# Fitting a minibinder to a Giesbergeria nuclease-related protein

The binder covers a target helix bearing aromatic, aliphatic and charged side chains, along with the loop that leads into it. The target is a nuclease-related domain-containing protein from Giesbergeria, and the binder is a helical miniprotein of 81 residues.

Target sequence: MKQERPTFFSAAMVKRILDKNSSTADTTETTIQNFSAEDIGFENIQKSFKKIFPEARLLKNVILPMEDDGLVKTAEYDVMVVCAAGIHIFEIKGYPKGKVWYEKGENGLRLWKIDNGTTVSEIHDPISQGLGKLYYIRKSVQCFSKYYVYFTGDEIDLEPTMPATVLTTDELPYVSRLAYSDAKFRKSMIKKEEVDVIADAILEISSQYTIVEHISNCREFHKHKHAA

Starting binder: MIDEELAKLLIRALVILEDAAEDLEEDLEESDEYSDEEIAEIIEEMAEEQLKILKEVYGIDEETIEEVVEIIREEYPDLFS

Predicted structure:
């Protein structure tokens, strides 16, 4: 049995790209000053997704419970977009500049690196950290969900081969349109009332937690981990 | 000859498209709602729509796309193997 997977760079694909040229750029100028990276990221995501999904609900700093080894802990979700294309979750990385890449270690671990022009530093693998957050959402809500790592800095240079869910601002206009197209072909679009029900449920659950309780729950988790 | 920054953006967009197409294909297969032929048609239609969107978002032409494809084959031969 053949197990070949087609690629999108076939000759047929190239020819289809070439059958029509149209020139439209989504140009966004920002005059934002003195905003945090999370605020800037939220505004950029809102611009891109609201353009495609006008009735989307954008949620900031959502805190949801998670179970791990029988212990209750919480996770913070920087930005959630609840829209017709499901739940799109963005982890904001506020580095203002730097080249970002990863290297595969001998034991299969991904070693994420950032070179800000002065030092080369390691970054905790944010995709691996996000899988647990995504798993909980998928366990709780019967709709499509996806997790992204979004570097908001104006001078971020991503290695072209970075994982597909690692983004800069320049990619947001494309990603929002891809989310729409994917949902269309997946036949997974949800209606406005369902979007509102999901968003309201997330906000209701999140309102039961505070940032102080979140920090406290994380400290209890670390205590149990070290006691084992 | 294309601008290096535009080439990087297009490479990223194509990486993102390929990942989304693979995820869609896998999910359609798992659903058991579609034949292999139907899945192939759905993936092809999505790719065609997304390539049209790439032209619109980045304002690219036919020659630029061909140059990017050659860059990917030359610089990143394992990217879509």
């Amino acid at each position: 049995m053949k197990q070949e997977r087609p690629t999108f760079f076939s000759a047929a694909m190239v020819k289809r790209i070439l059958d029509k040229n149209s020139s439209t750029a989504d140009t966004t100028e920002t005059t934002i000053q003195n905003f945090s990276a999370e605020d800037i990221g939220f505004e950029n995501i809102q611009k891109s997704f609201k353009k495609i999904f006008p009735e989307a609900r954008l949620l900031k700093n959502v805190i949801l419970p998670m179970e791990d080894d029988g212990l209750v802990k919480t996770a913070e979700y920087d930005v959630m977009v609840v829209c017709a294309a499901g739940i799109h979750i963005f982890e904001i990385k506020g580095y203002p500049k730097g080249k970002v890449w990863y290297e595969k270690g001998e034991n299969g671990l991904r070693l994420w690196k950032i070179d800000n022009g002065t030092t080369v530093s390691e970054i905790h693998d944010p995709i691996s950290q996000g899988l647990g957050k995504l798993y909980y959402i998928r366990k709780s809500v019967q709709c499509f969900s996806k997790y992204y790592v979004y570097f908001t800095g104006d001078e971020i240079d991503l290695e072209p081969t970075m994982p597909a869910t690692v983004l800069t601002t320049d990619e947001l206009p494309y990603v929002s349109r891809l989310a729409y197209s994917d949902a269309k072909f997946r036949k997974s679009m949800i209606k406005k009332e369902e979007v509102d029900v999901i968003a309201d449920a997330i906000l209701e659950i999140s309102s039961q937690y505070t940032i102080v309780e979140h920090i406290s729950n994380c400290r209890e988790f670390h205590k149990h981990k070290h006691a084992a | 000859m294309i601008d290096e920054e535009l080439a990087k953006l297009l490479i990223r967009a194509l990486v993102i498209l390929e990942d989304a197409a693979e995820d869609l294909e896998e999910d359609l297969e798992e659903s058991d709602e579609y034949s292999d032929e139907e899945i192939a048609e759905i993936i092809e239609e999505m790719a065609e729509e997304q390539l049209k969107i790439l032209k619109e978002v980045y304002g690219i032409d036919e020659e630029t796309i061909e140059e990017v494809v050659e860059i990917i084959r030359e610089e990143y031969p394992d990217l879509f193997s």

All structures and effects on binding are a prediction model's presumably reasonable guesses, not measurements.

At the start, binder helix 1 runs from the target loop around P160 along the target helix carrying Y174, L178 and F185. Binder helix 2 lies against the same helix, and the binder also touches the target's N-terminal segment.

## 1. L9→F

What happens when L9→F puts an aromatic ring on binder helix 1?

Prediction: The replacement is computed to be favorable, and this mutant becomes the running best. The ring rests against target D170, as the leucine does, but the binder shifts. Binder M46 now meets target S181 and D182, and binder Q50 settles against target Y174, while the salt bridge from binder R12 to target E171 is among the contacts lost. The benefit may come from this repositioning.

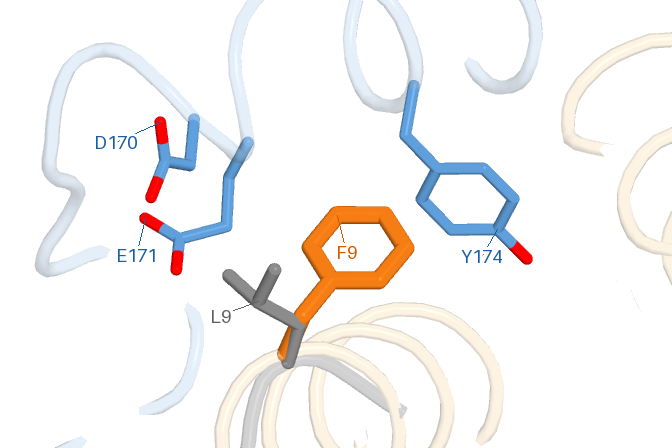
L9→F near target D170, E171 and Y174, with the old side chain gray, the new one orange and target residues blue. Throughout, dashed lines are the polar contacts of just the one model drawn; a bond that most other predictions lack is treated as absent in the text.

## 2. E48→D

With binder F9 carried forward, does shortening an acid on helix 2 through E48→D matter?

Prediction: It is computed to be neutral, so the running best stands. The pose moves, but neither acid makes lasting contact with the target, and the charge is unchanged.

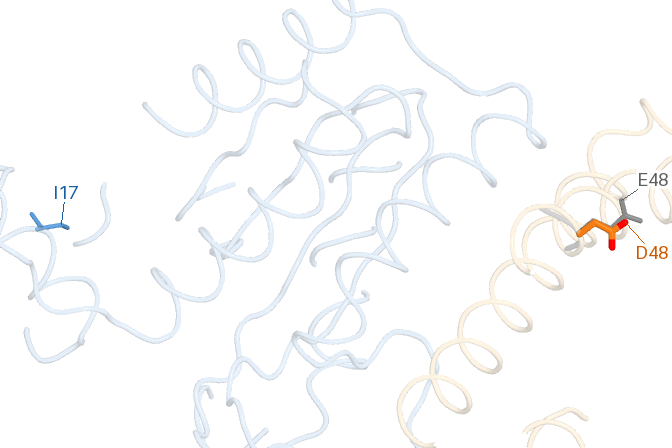
E48→D, shown with target I17.

## 3. V15→H

How does V15→H, which puts a polar ring on helix 1, fare?

Prediction: The computed effect is neutral, and valine stays. Valine touches target A164, whereas histidine also reaches P163 and hydrogen-bonds to the backbone of P160. Binder R12 regains its bridge to target E171 but leaves M162, and binder F9 leaves target D170. The gains and losses may cancel.

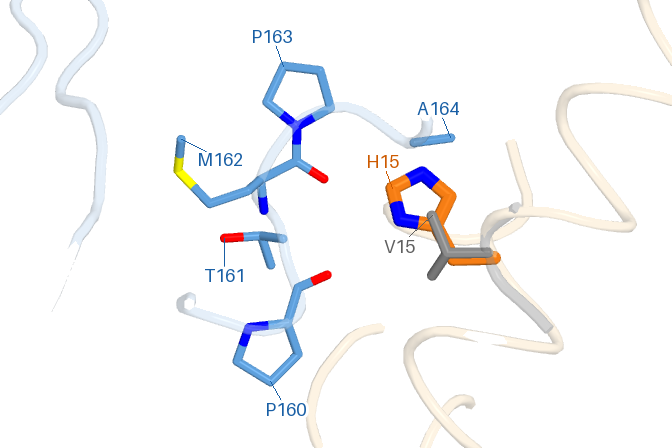
V15→H beside the target loop from P160 to A164.

## 4. A21→V

What does the extra bulk of A21→V do on helix 1?

Prediction: This mutant is computed to be neutral and is set aside. Alanine has no stable target partner in the running best, and valine finds none either. The binder shifts, and its M46 loses touch with target S181.

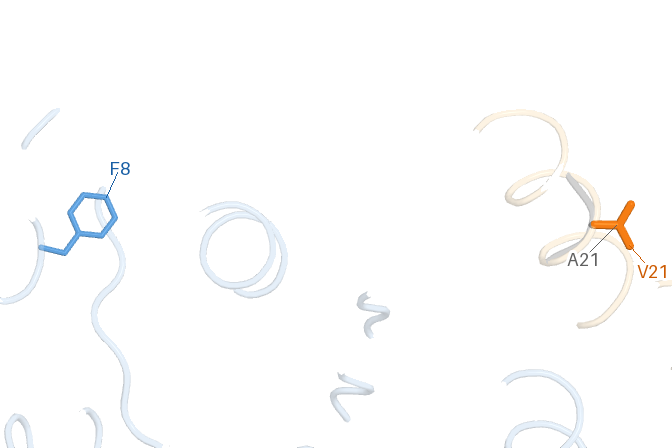
A21→V, shown with target F8.

## 5. L14→Q, E56→A and Y76→L

What follows from combining L14→Q on helix 1, E56→A on helix 2 and Y76→L in a binder loop?

Prediction: Together they are computed to be neutral, and none is kept. Binder position 14 loses its hydrophobic contact with target F9, position 76 lets go of target P160 and T161, and position 56 has no regular partner in either form. New contacts in the shifted pose may compensate, including a hydrogen bond from the backbone of binder A13 to target Y174.

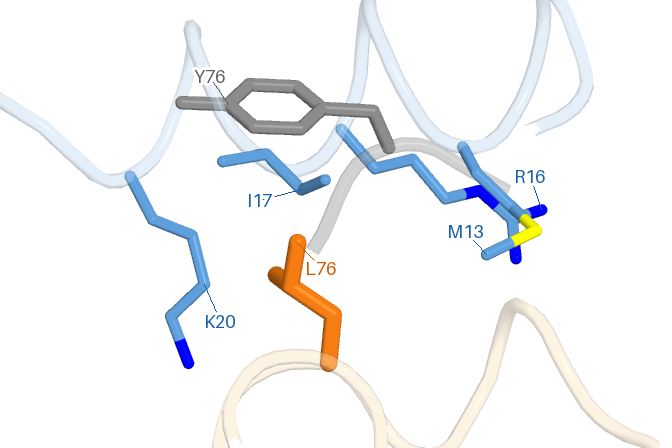
Y76→L, with the old binder laid onto the new pose and target M13, R16, I17 and K20 drawn.

## 6. L14→A, E62→D and Y76→G

What if L14→A, E62→D and Y76→G trim helix 1, helix 3 and the loop at once?

Prediction: The set is computed to be neutral, leaving the running best in place. Alanine gives up target F9, glycine has no side chain to lay against target P160 and T161, and neither acid at binder position 62 engages the target. As in the previous mutant, the contacts of binder L14 and Y76 appear replaceable.

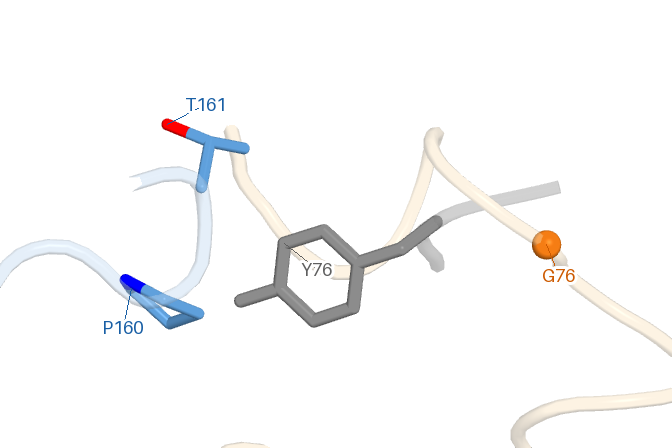
Y76→G near target P160 and T161.

## 7. F9→K, Q50→N and L54→I

How does the design respond to F9→K on helix 1, with Q50→N and L54→I on helix 2?

Prediction: This combination is computed to be favorable, and all three replacements enter the running best. Lysine still lies against target D170 and adds a salt bridge to it, which phenylalanine cannot do. Asparagine keeps glutamine's hydrogen bonds to target Y174 and S181 but no longer reaches L178. Isoleucine, like leucine, sits on target Y174.

As the pose shifts, binder E56 pairs with target R177, while binder D19 parts from target K146. Matching the charge of D170 is a plausible source of the gain, but no single replacement can take the credit.

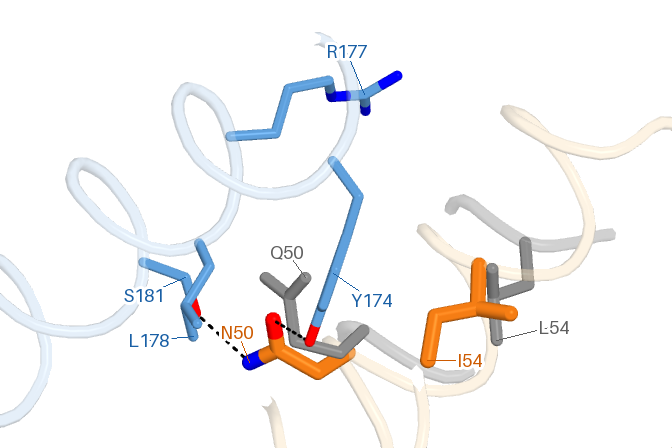
Q50→N and L54→I facing target Y174, R177, L178 and S181.

## 8. K8→D, R12→H and E45→D

What do K8→D and R12→H on helix 1 do alongside E45→D on helix 2?

Prediction: Their net effect is computed to be neutral, so they are dropped. Binder position 8 trades a salt bridge with target D157 for a close approach of like charges. Histidine keeps arginine's hydrogen bonds to the target backbone at P160 and V166, loses those at M162 and P163, and adds packing against L158 and E171. Either acid at binder position 45 touches target F185. Histidine's partial hold on the loop may explain the tolerance.

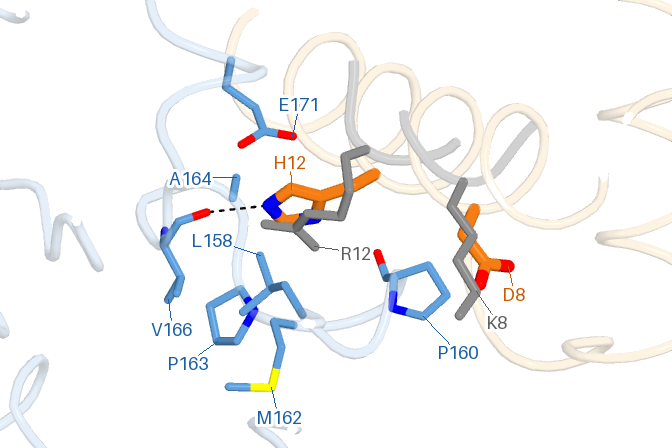
R12→H and K8→D near target L158, P160, M162, V166 and E171.

## 9. I54→L

Does restoring the original leucine on helix 2, I54→L, change anything?

Prediction: The reversal is computed to be neutral, and isoleucine remains. Both hydrophobic isomers rest on the ring of target Y174. This suggests that the gain in mutant 7 owes little to binder position 54.

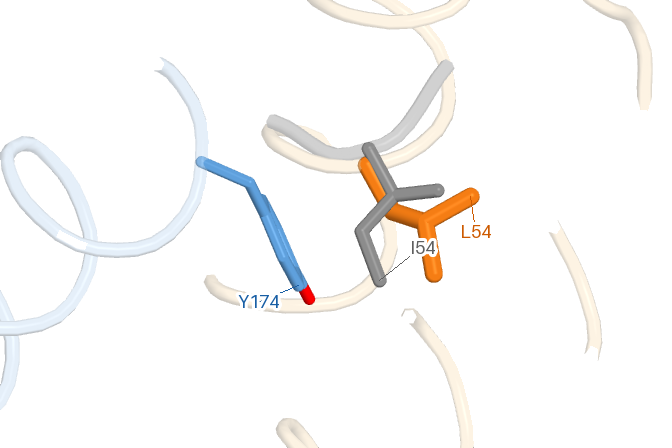
I54→L beside target Y174.

## 10. E49→R

What comes of reversing a charge on helix 2 with E49→R?

Prediction: The swap is computed to be neutral and is not adopted. Glutamate hydrogen-bonds to target S181, pairs with K184 and lies against F185, while arginine keeps only the F185 contact. The polar links may add little, as often happens where water competes for them.

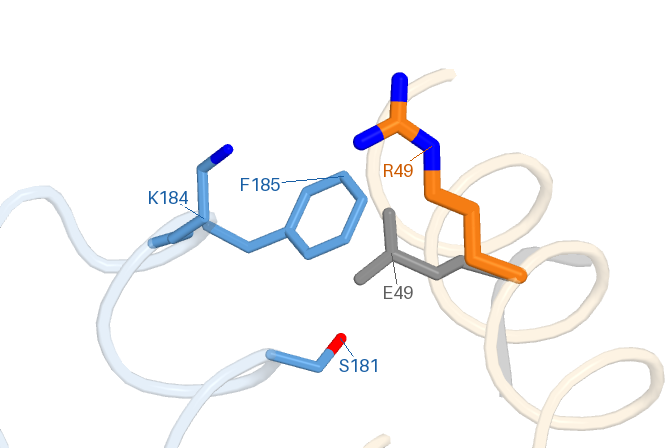
E49→R near target S181, K184 and F185.

## 11. Y34→R

How does Y34→R, in the loop between binder helices 1 and 2, turn out?

Prediction: It too is computed to be neutral, and tyrosine stays. The ring only grazes target K187, and arginine brings a positive charge near that lysine. Such flexible side chains at the rim can perhaps accommodate the repulsion.

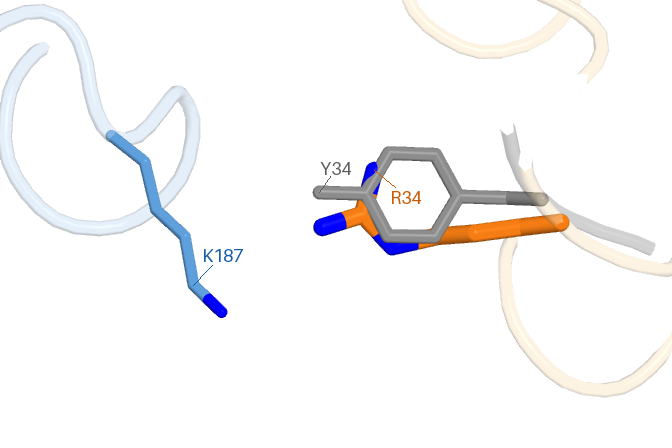
Y34→R near target K187.

## 12. D19→V, N50→Q and E56→D

What happens when D19→V on helix 1 joins N50→Q and E56→D on helix 2?

Prediction: The mutant is computed to be unfavorable, so the running best is unchanged. Valine keeps the contact with target A164, and the shorter acid still pairs with target R177. Glutamine retains the hydrogen bond to target S181 but leaves Y174 for L178. In the shifted pose, binder I54, I16 and A20 lose target Y174, V175 and L178, respectively, although other contacts form. Disturbed central packing may be the cost, but it cannot be assigned to one replacement.

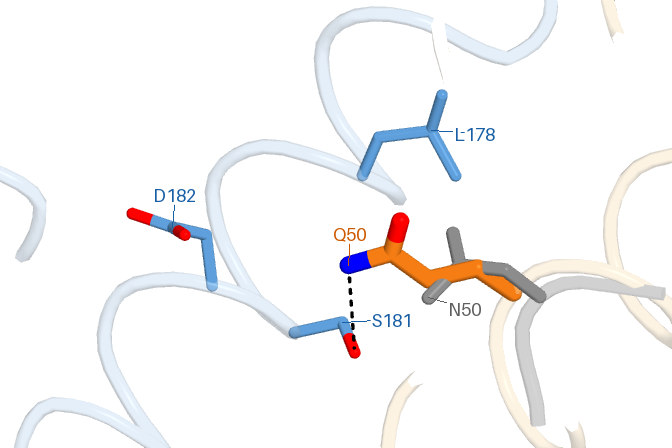
N50→Q near target L178, S181 and D182, with the old binder laid onto the new pose.

## 13. E26→A, E45→A and M46→F

What is the effect of E26→A on helix 1, plus E45→A and M46→F on helix 2?

Prediction: The three are computed to be neutral together and are left behind. Binder position 26 stays clear of the target, and position 45 still touches target F185. Methionine meets only F185, whereas phenylalanine also spreads over target L178, S181 and D182. The contacts do not explain why this broader coverage brings no gain.

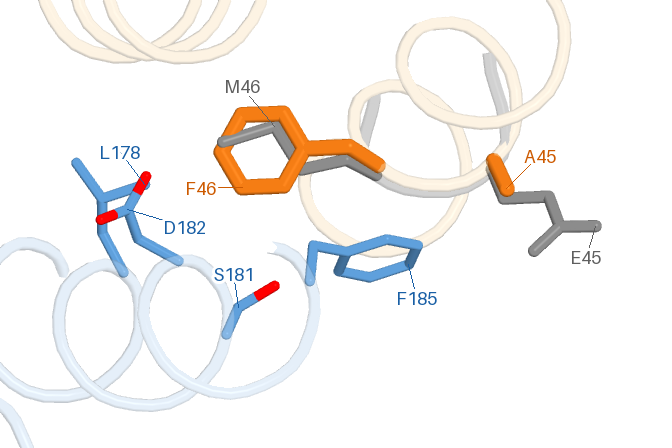
M46→F and E45→A facing target L178, S181, D182 and F185.

## 14. N50→D

Does it matter if N50→D turns an amide on helix 2 into an acid?

Prediction: The change is computed to be neutral, and asparagine is retained. Aspartate has nearly the same shape, lies against target Y174 and preserves the hydrogen bonds to Y174 and S181. Both target hydroxyls can donate to an oxygen, which may be why either side chain serves.

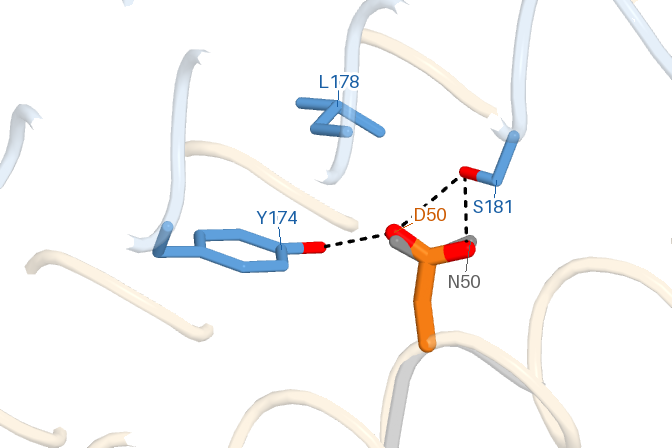
N50→D among target Y174, L178 and S181.

## 15. R12→L, L17→W and D23→Y

How does helix 1 take R12→L, L17→W and D23→Y together?

Prediction: This set is computed to be unfavorable and is discarded. Leucine's side chain cannot make arginine's hydrogen bonds to the target backbone at P160, M162, P163 and V166, and it touches E171 instead. Tryptophan leans on target L178, where the old leucine only brushes Y174. Binder position 23 skims target R186 either way. Losing the hold on the loop is a likely cause, though R12→L is not tested alone.

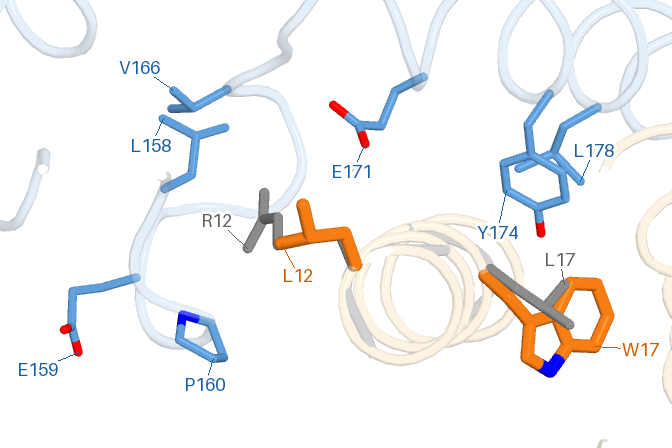
R12→L and L17→W, with target P160, V166, E171, Y174 and L178 among the residues drawn.

## The resulting design

The overall best is mutant 7, which differs from the start by L9→K, Q50→N and L54→I. Its interface is predicted with confidence and no longer includes the target's N-terminal segment.

Final binder: MIDEELAKKLIRALVILEDAAEDLEEDLEESDEYSDEEIAEIIEEMAEENLKIIKEVYGIDEETIEEVVEIIREEYPDLFS

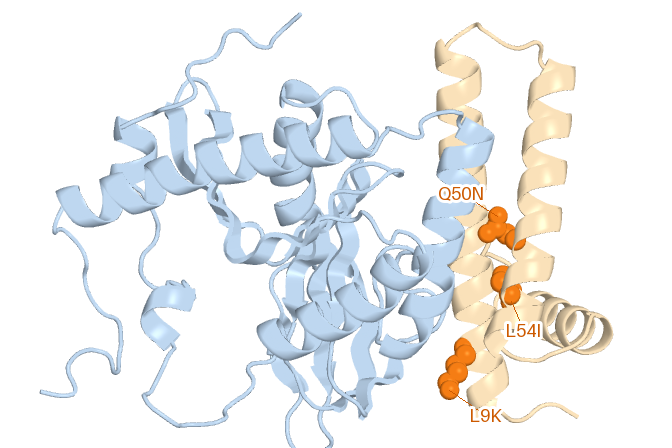
The final complex, with the target pale blue, the binder pale orange and the side chains from L9→K, Q50→N and L54→I as orange spheres.

## What this target wants

On binder helix 1, the predictions favor a hydrogen-bond donor at position 12 for the backbone of the target loop: arginine, or histidine in the one combination tried. Lysine at binder position 9 complements target D170, while nonpolar I16 and A20 cover the target patch around A164, Y174, V175 and L178.

On helix 2, they favor a short polar side chain at position 50, asparagine or aspartate, linking target Y174 and S181. Aliphatic residues at binder positions 53, 54 and 57 surround Y174, and positions 42, 45, 46 and 49 cover target F185, with room for variation at the last three.

Charge changes at the rim and extra bulk at binder position 46 bring no computed benefit in the neutral mutants that carry them. What the predictions argue against are combinations that strip the hydrogen bonds from the target loop or pull binder positions 50 and 54 away from target Y174.